The binder, an antibody Fv, covers a largely loop-built surface on Immunity protein 8 from Chryseobacterium. An N-terminal loop offers exposed backbone, nearby strands mix polar and hydrophobic side chains, and a hydrophobic stretch near the C terminus is dotted with aspartates.

Target sequence: MKDFKVVFPSGYSVNDYYNDNIDLNIILPSGTVFFSTFFTIINVKNFIDEDDTGYFWSTDMLIVKDLKKETIKNVIFKMIKDGYLGSACTEIGKIQEIFCDIRDFSDIVSDI

Starting design: VH: QITLKESGPTLVKPTQTLTLTCTVSGFSLTAFGIHWIRQPPGKALEWLGVIGQFDTKKYNAAFMSRLTITKDNSKNQVVLTMNNMDPVDTATYYCARPGVGGITLAYWGQGTLVTVSS VL: DIQMTQSPSSLSASVGDRVTITCKASQDIDDRLAWYQQKPGKAPKLLIYDASTRFTGVPDRFSGSGYGTDFTFTISSLQPEDIATYFCQQDKKIPYTFGQGTKLEIK

The predicted pose of the binder on its target:
Amino acid sequence: MKDFKVVFPSGYSVNDYYNDNIDLNIILPSGTVFFSTFFTIINVKNFIDEDDTGYFWSTDMLIVKDLKKETIKNVIFKMIKDGYLGSACTEIGKIQEIFCDIRDFSDIVSDI
Amino acid sequence: QITLKESGPTLVKPTQTLTLTCTVSGFSLTAFGIHWIRQPPGKALEWLGVIGQFDTKKYNAAFMSRLTITKDNSKNQVVLTMNNMDPVDTATYYCARPGVGGITLAYWGQGTLVTVSS
Amino acid sequence: DIQMTQSPSSLSASVGDRVTITCKASQDIDDRLAWYQQKPGKAPKLLIYDASTRFTGVPDRFSGSGYGTDFTFTISSLQPEDIATYFCQQDKKIPYTFGQGTKLEIK
């Protein structure tokens, strides 16, 4: 099973597990950092309903059943196992480039 | 070295709009979200909202109708705008960043006192 | 919103004393609690996160414990430089909410 760490760049800023979104970084042992935003179905529907244009889009969007940390971890695990991480998420750089006060993967404390 | 610094007017009249700027250094706004928190004199801190890596915004419902958070990554600036200020909005305003690993509000600016005169 | 109720509101103790402050959440927040120190005119300083983990550079005399709704912050041997207001904060869900604080003074 592939090893990874998850951090929430804005903290775990979720109000309603079933109607919200959250930004996250997925970090591989190589030090590569990926970005994604996880959305719930209800949250996406609400954005479409509030906007007269009739659509909603976001970069690197994943739609999930809820935003519980367990669900997020399981989804990321499956994406990595199935080889979809690079297509579904954006590589935004390396640990040293993004986190100036962190040297490598071992220094990261995962929030999940 | 990670720093955050709040700047803007220290005196605002009732009904006016407050605009505060948080200037950051030692990290990129594309790597971390920035929170705004205020502290009325002698009272508990109040969380106002957050702006994320790619402009996702979340607000405390109590302030949502009056509050806007924006940012400019190239200037290392996050801007708080609060409409229709009232004397009860007198407080020290802080911007803050989480620690790596989602560690709560680990790094804080020095704060700026905003007085709303009646 | 999750309310954080802190006690006592103020506390006076001697250098070397063990000091204990409590924080109660209005609903279950697991271990999602932080403790801060705030000196007059200064920003809050993070001491403890995840209920019991010391932040980098925080002296060993500061500790925290608890899970669910009841949390405790302890200074094992009070030092003169520990004069401050201490408060808790939950980060289980937004809006993040804070205790009213405990003002700590040295006798």

All structures here are predicted, and effects on binding are computed from them rather than measured. Numbering is sequential along each chain. Each round starts from the parent sequence, the best design so far, and is compared with it.

Problem: What happens with K to R at heavy-chain position 58 and K to R at light-chain position 93?

Solution: The pair ranks worse and is dropped. Heavy-chain K58 forms a salt bridge with target D20 and hydrogen bonds to the backbone of target S13 and N21, while light-chain K93 only grazes the target. The variant cannot be placed reliably, and neither mutation can be singled out.

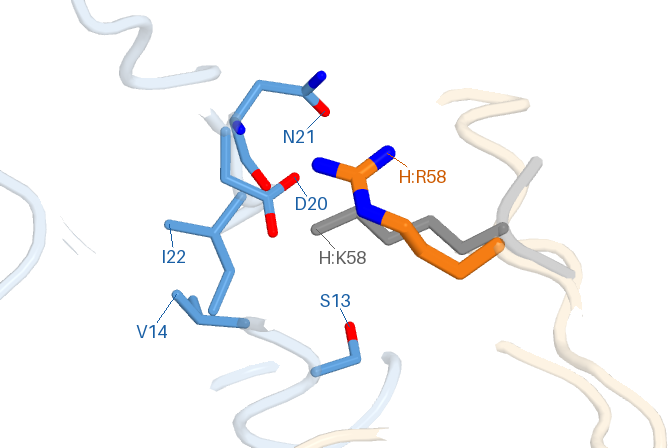
K to R at heavy-chain position 58, overlaid on the parent pose, with the old side chain gray, the new orange, and target S13, D20 and N21 blue. Here and below, any dashes link polar atoms that lie close in one sampled model; some don't hold up in repeat predictions, and the text doesn't count them.

Problem: How does F to L at heavy-chain position 27 fare?

Solution: It ranks lower. The phenylalanine only brushes target C100 and the variant's binding mode is uncertain, so contacts do not explain the result.

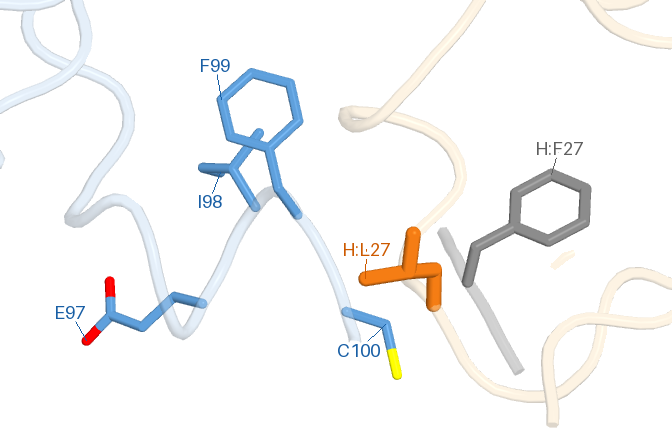
F to L at heavy-chain position 27, near target F99 and C100.

Problem: What about A to M at heavy-chain position 31?

Solution: It is predicted to weaken binding. Alanine rests against target I98. Methionine may be too long there, though no dependable model confirms this.

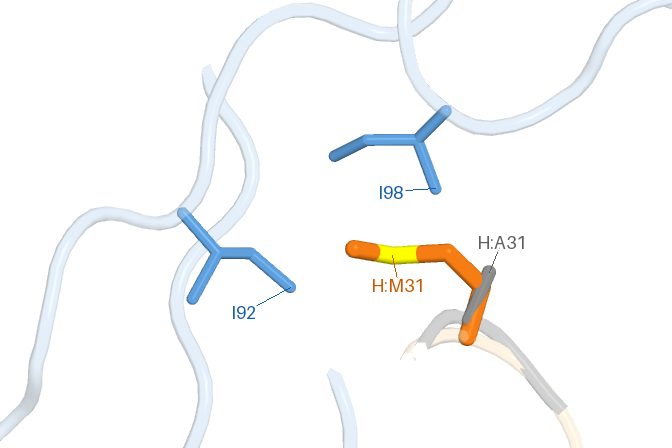
A to M at heavy-chain position 31, with target I92 and I98.

Problem: What follows from P to T at light-chain position 95?

Solution: The variant ranks worse. Proline scarcely meets target N15, and threonine's placement is unresolved. Proline may matter for the shape of CDR-L3.

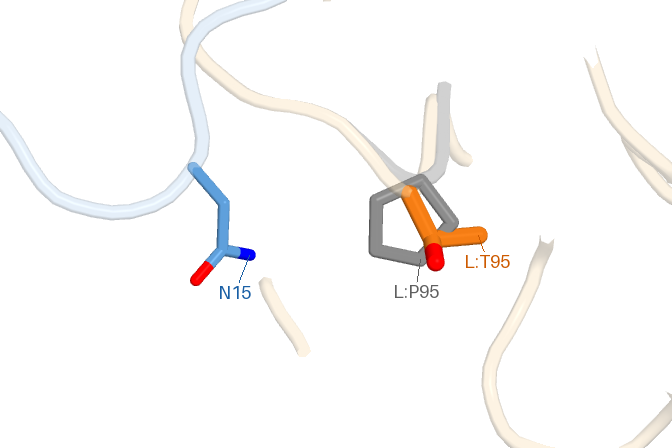
P to T at light-chain position 95, beside target N15.

Problem: What does G to P at heavy-chain position 101 do?

Solution: It ranks far better and becomes the parent sequence. Both residues only skim target V109 and D111, so proline may act by restricting CDR-H3's flexibility. Heavy-chain V50, F54 and T56 gain packing against target Y12, I92 and D23, respectively. Heavy-chain K58 loses its hydrogen bond to target S13, and heavy-chain P98 its packing against target S10.

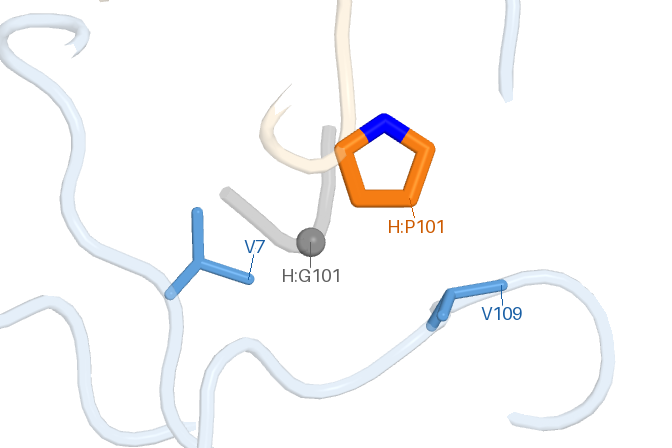
G to P at heavy-chain position 101, near target V7 and V109.

Problem: How does H to N at heavy-chain position 35 compare?

Solution: It is predicted to destabilize the complex greatly. Histidine hydrogen bonds to the backbone of target S10. Asparagine, though polar, seems too short to keep that bond.

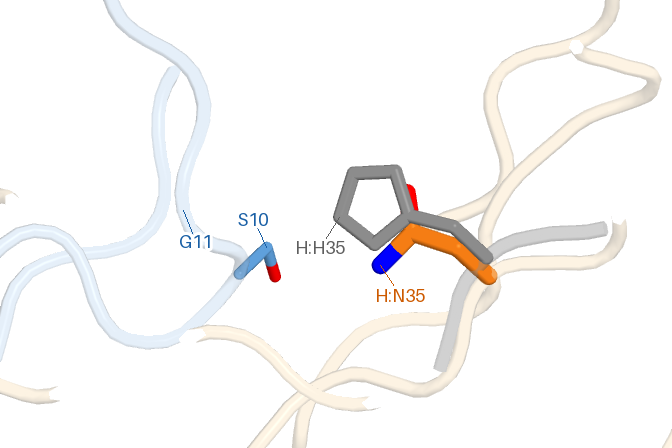
H to N at heavy-chain position 35, with target S10 and G11.

Problem: What if P to Y at heavy-chain position 101 joins K to S at light-chain position 92?

Solution: The pair is predicted to strengthen binding, and both mutations enter the parent sequence. Where proline had little contact, tyrosine lies against target I102 and V109 and hydrogen bonds to the backbone of target D107, a setting that suits a ring with a polar tip. Light-chain position 92 loses a backbone hydrogen bond to target S13, while heavy-chain H35 and Q53 gain bonds to target G11 and S10. This round does not separate the two mutations.

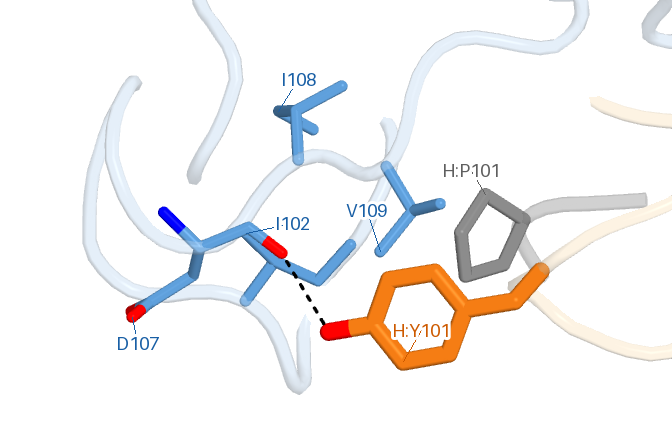
P to Y at heavy-chain position 101, among target I102, D107 and V109.

Problem: What comes of F to Y at heavy-chain position 32?

Solution: It ranks far lower. Tyrosine replaces glancing contacts with packing against target F99 and a hydrogen bond to target D101. However, heavy-chain H35 and Q53 lose their new bonds to target G11 and S10, which may outweigh the local gain.

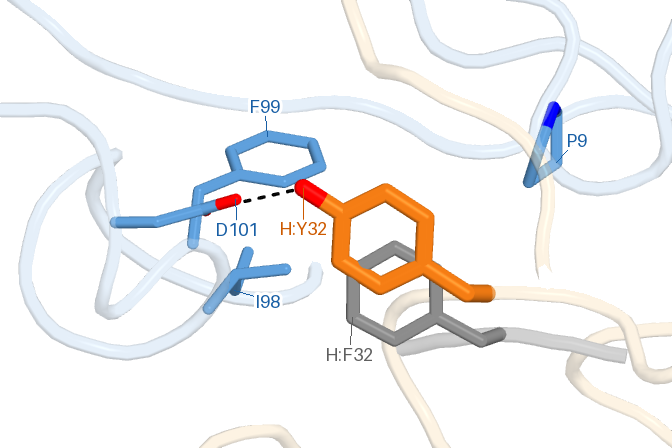
F to Y at heavy-chain position 32, near target F99 and D101.

Problem: What about F to R at heavy-chain position 54?

Solution: Predicted binding weakens sharply. Packing against target F35 and I92 gives way to hydrogen bonds with target T37 and S58, and heavy-chain T56 loses its bond to target D23. Polar contacts appear to be a poor substitute for covering this hydrophobic patch.

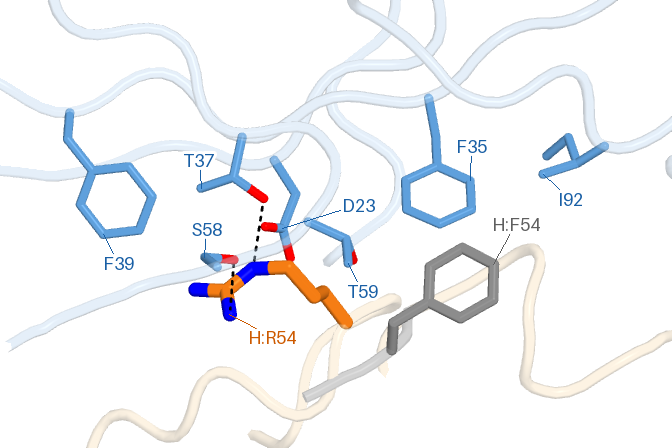
F to R at heavy-chain position 54, among target F35, T37, S58 and I92.

Problem: How does H to L at heavy-chain position 35 fare?

Solution: It ranks far worse. Leucine's side chain cannot make histidine's hydrogen bonds to the backbone of target S10 and G11. Heavy-chain T56 and K58 also lose bonds to target D23 and N21.

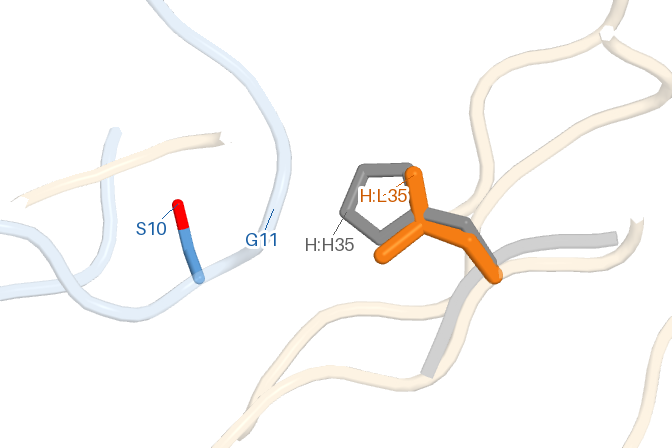
H to L at heavy-chain position 35, beside target S10 and G11.

Problem: What happens with Y to N at position 101 and I to K at position 103, both heavy-chain mutations?

Solution: The pair ranks lower. Asparagine keeps the bond to target D107 and adds one to target V109, but loses target I102. Lysine gains a salt bridge with target D111 and stays against target F8, but gives up G11 and Y12 in that loop. Lost packing at either position may be responsible.

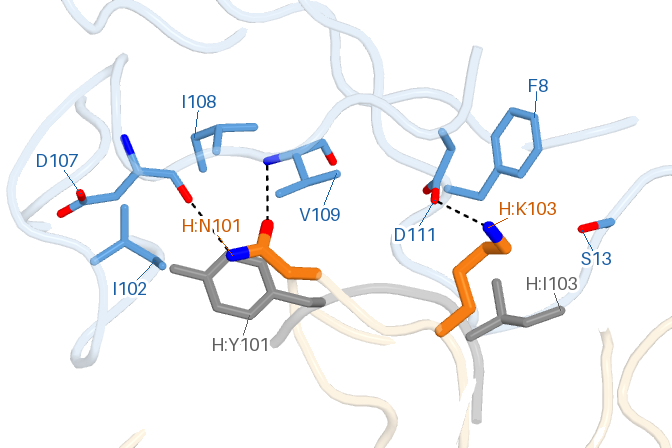
Y to N at heavy-chain position 101 and I to K at 103, with target F8, I102 and D111.

Problem: What do Y to G at heavy-chain position 101 and R to E at light-chain position 32 do together?

Solution: They are predicted to destabilize the complex substantially. Tyrosine's contacts vanish, and neighboring heavy-chain V100 and I103 lose packing too. Light-chain position 32 has little contact either way, which points toward the glycine without isolating it.

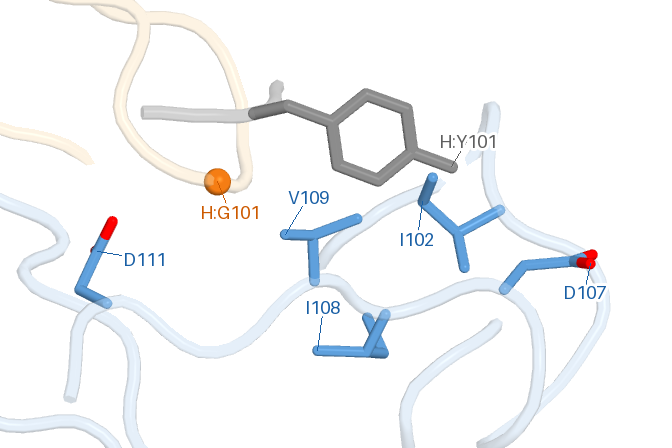
Y to G at heavy-chain position 101, near target I102, D107 and V109.

Problem: What is the effect of G to A at heavy-chain position 33?

Solution: It ranks worse. Alanine touches target S10 but loses glycine's backbone-to-backbone hydrogen bond with target P9. Heavy-chain H35 and Q53 lose bonds to target G11 and S10, suggesting that even a methyl group crowds this loop.

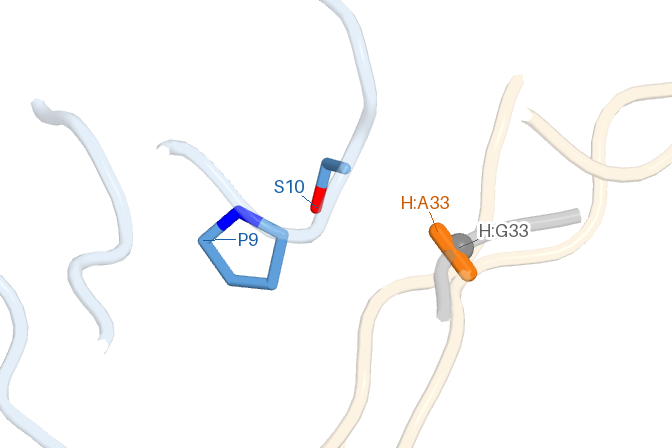
G to A at heavy-chain position 33, beside target P9 and S10.

Problem: What about G to R at heavy-chain position 52 with I to H at light-chain position 94?

Solution: The pair ranks far lower. The glycine sits near target S10 and D23, and the isoleucine's backbone bonds to target N15. Arginine may lack room, but without a trustworthy model the cause stays open.

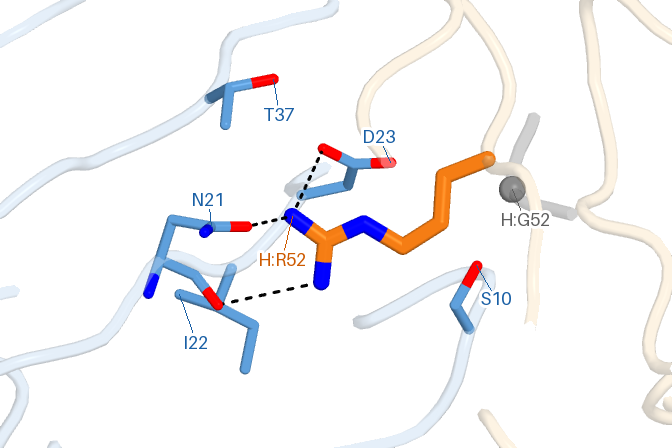
G to R at heavy-chain position 52, near target S10 and D23.

Problem: How does H to Y at heavy-chain position 35 compare?

Solution: It is predicted to weaken binding greatly, and no reliable arrangement emerges. With asparagine and leucine also ranking poorly, histidine's size and polarity seem particularly suited to target S10 and G11.

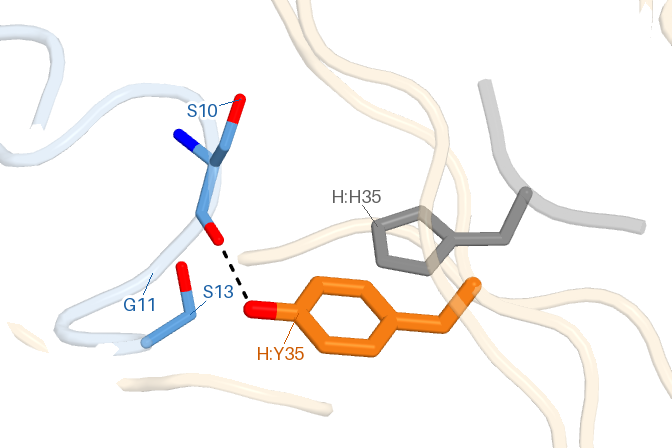
H to Y at heavy-chain position 35, with target S10, G11 and S13.

Problem: What comes of the heavy-chain mutations G to L at position 33 and F to Y at position 54?

Solution: The variant ranks far worse. The original residues engage target P9 and the target's F35 and I92 patch, respectively, and the new contacts are uncertain. Crowding by leucine would fit the alanine result, but tyrosine's share is unknown.

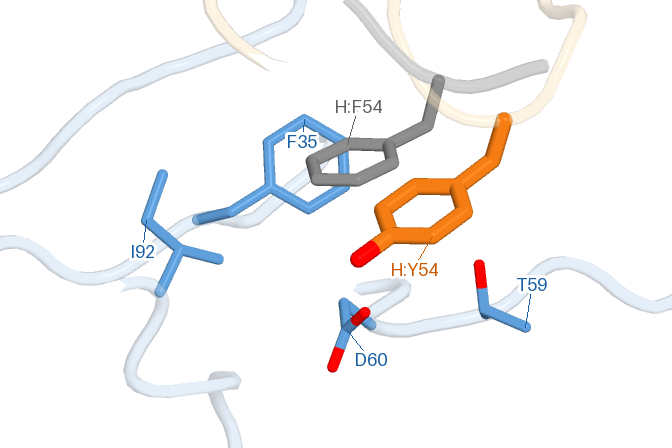
F to Y at heavy-chain position 54, overlaid on the parent pose near target F35 and I92.

Problem: What if G to A at heavy-chain position 33 accompanies Q to N at heavy-chain position 53?

Solution: The pair ranks far lower and cannot be positioned with confidence. Glutamine lies against target P9 and F35 and hydrogen bonds to target N25. Alanine alone costs less, so shortening the glutamine probably adds to the loss.

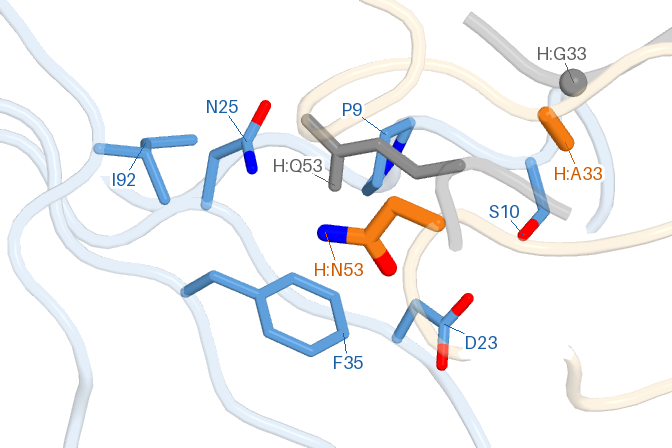
G to A at heavy-chain position 33 and Q to N at 53, with target P9, N25 and F35.

Problem: What does P to L at heavy-chain position 98 do?

Solution: It is predicted to destabilize the complex severely. Proline nestles against target G11. Leucine may crowd that spot or reshape CDR-H3, though its contacts are unresolved.

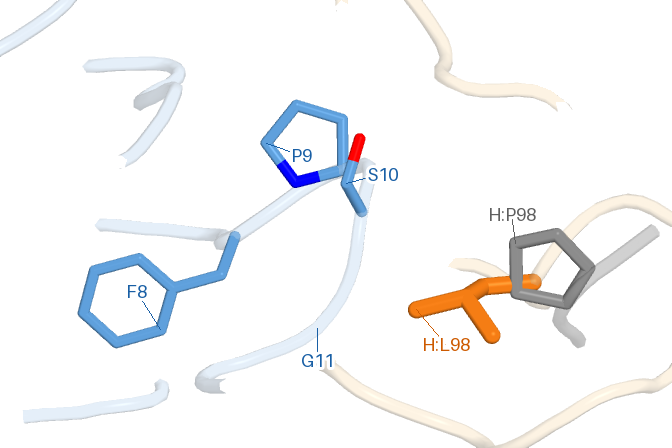
P to L at heavy-chain position 98, near target S10 and G11.

The best design carries G to Y at heavy-chain position 101 and K to S at light-chain position 92. It ranks far better than the start, with a confidently predicted interface.

Final design: VH: QITLKESGPTLVKPTQTLTLTCTVSGFSLTAFGIHWIRQPPGKALEWLGVIGQFDTKKYNAAFMSRLTITKDNSKNQVVLTMNNMDPVDTATYYCARPGVYGITLAYWGQGTLVTVSS VL: DIQMTQSPSSLSASVGDRVTITCKASQDIDDRLAWYQQKPGKAPKLLIYDASTRFTGVPDRFSGSGYGTDFTFTISSLQPEDIATYFCQQDSKIPYTFGQGTKLEIK

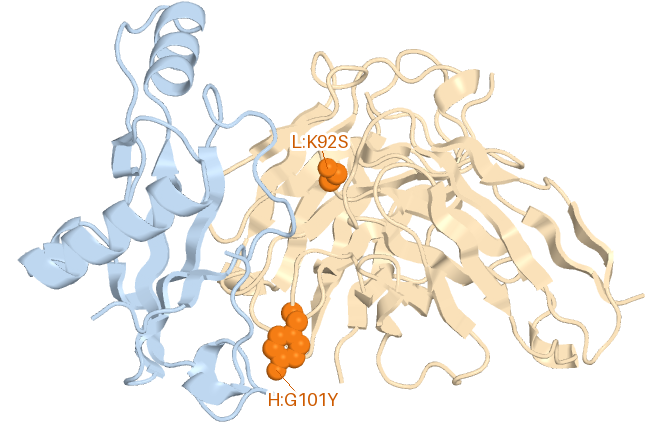
The final complex, with the target pale blue, the binder pale orange and side chains that differ from the start as orange spheres.

The predictions favor a close fit to the backbone of the target's N-terminal loop: glycine at heavy-chain position 33, histidine at 35 and compact proline at 98. Light-chain K93, I94 and Y96 add hydrogen bonds along that loop.

Around it, they favor hydrophobic cover, with heavy-chain F54 on target F35 and I92, heavy-chain Y101 on target I102 and V109, and heavy-chain I103 on target F8 and Y12, although the evidence for the last two comes from paired mutations. Heavy-chain Q53, T56 and K58 supply polar partners for target N25, D23 and D20, respectively.

The predictions argue against adding bulk beside target P9 to G11, replacing heavy-chain H35, or trading hydrophobic packing for extra hydrogen bonds and salt bridges.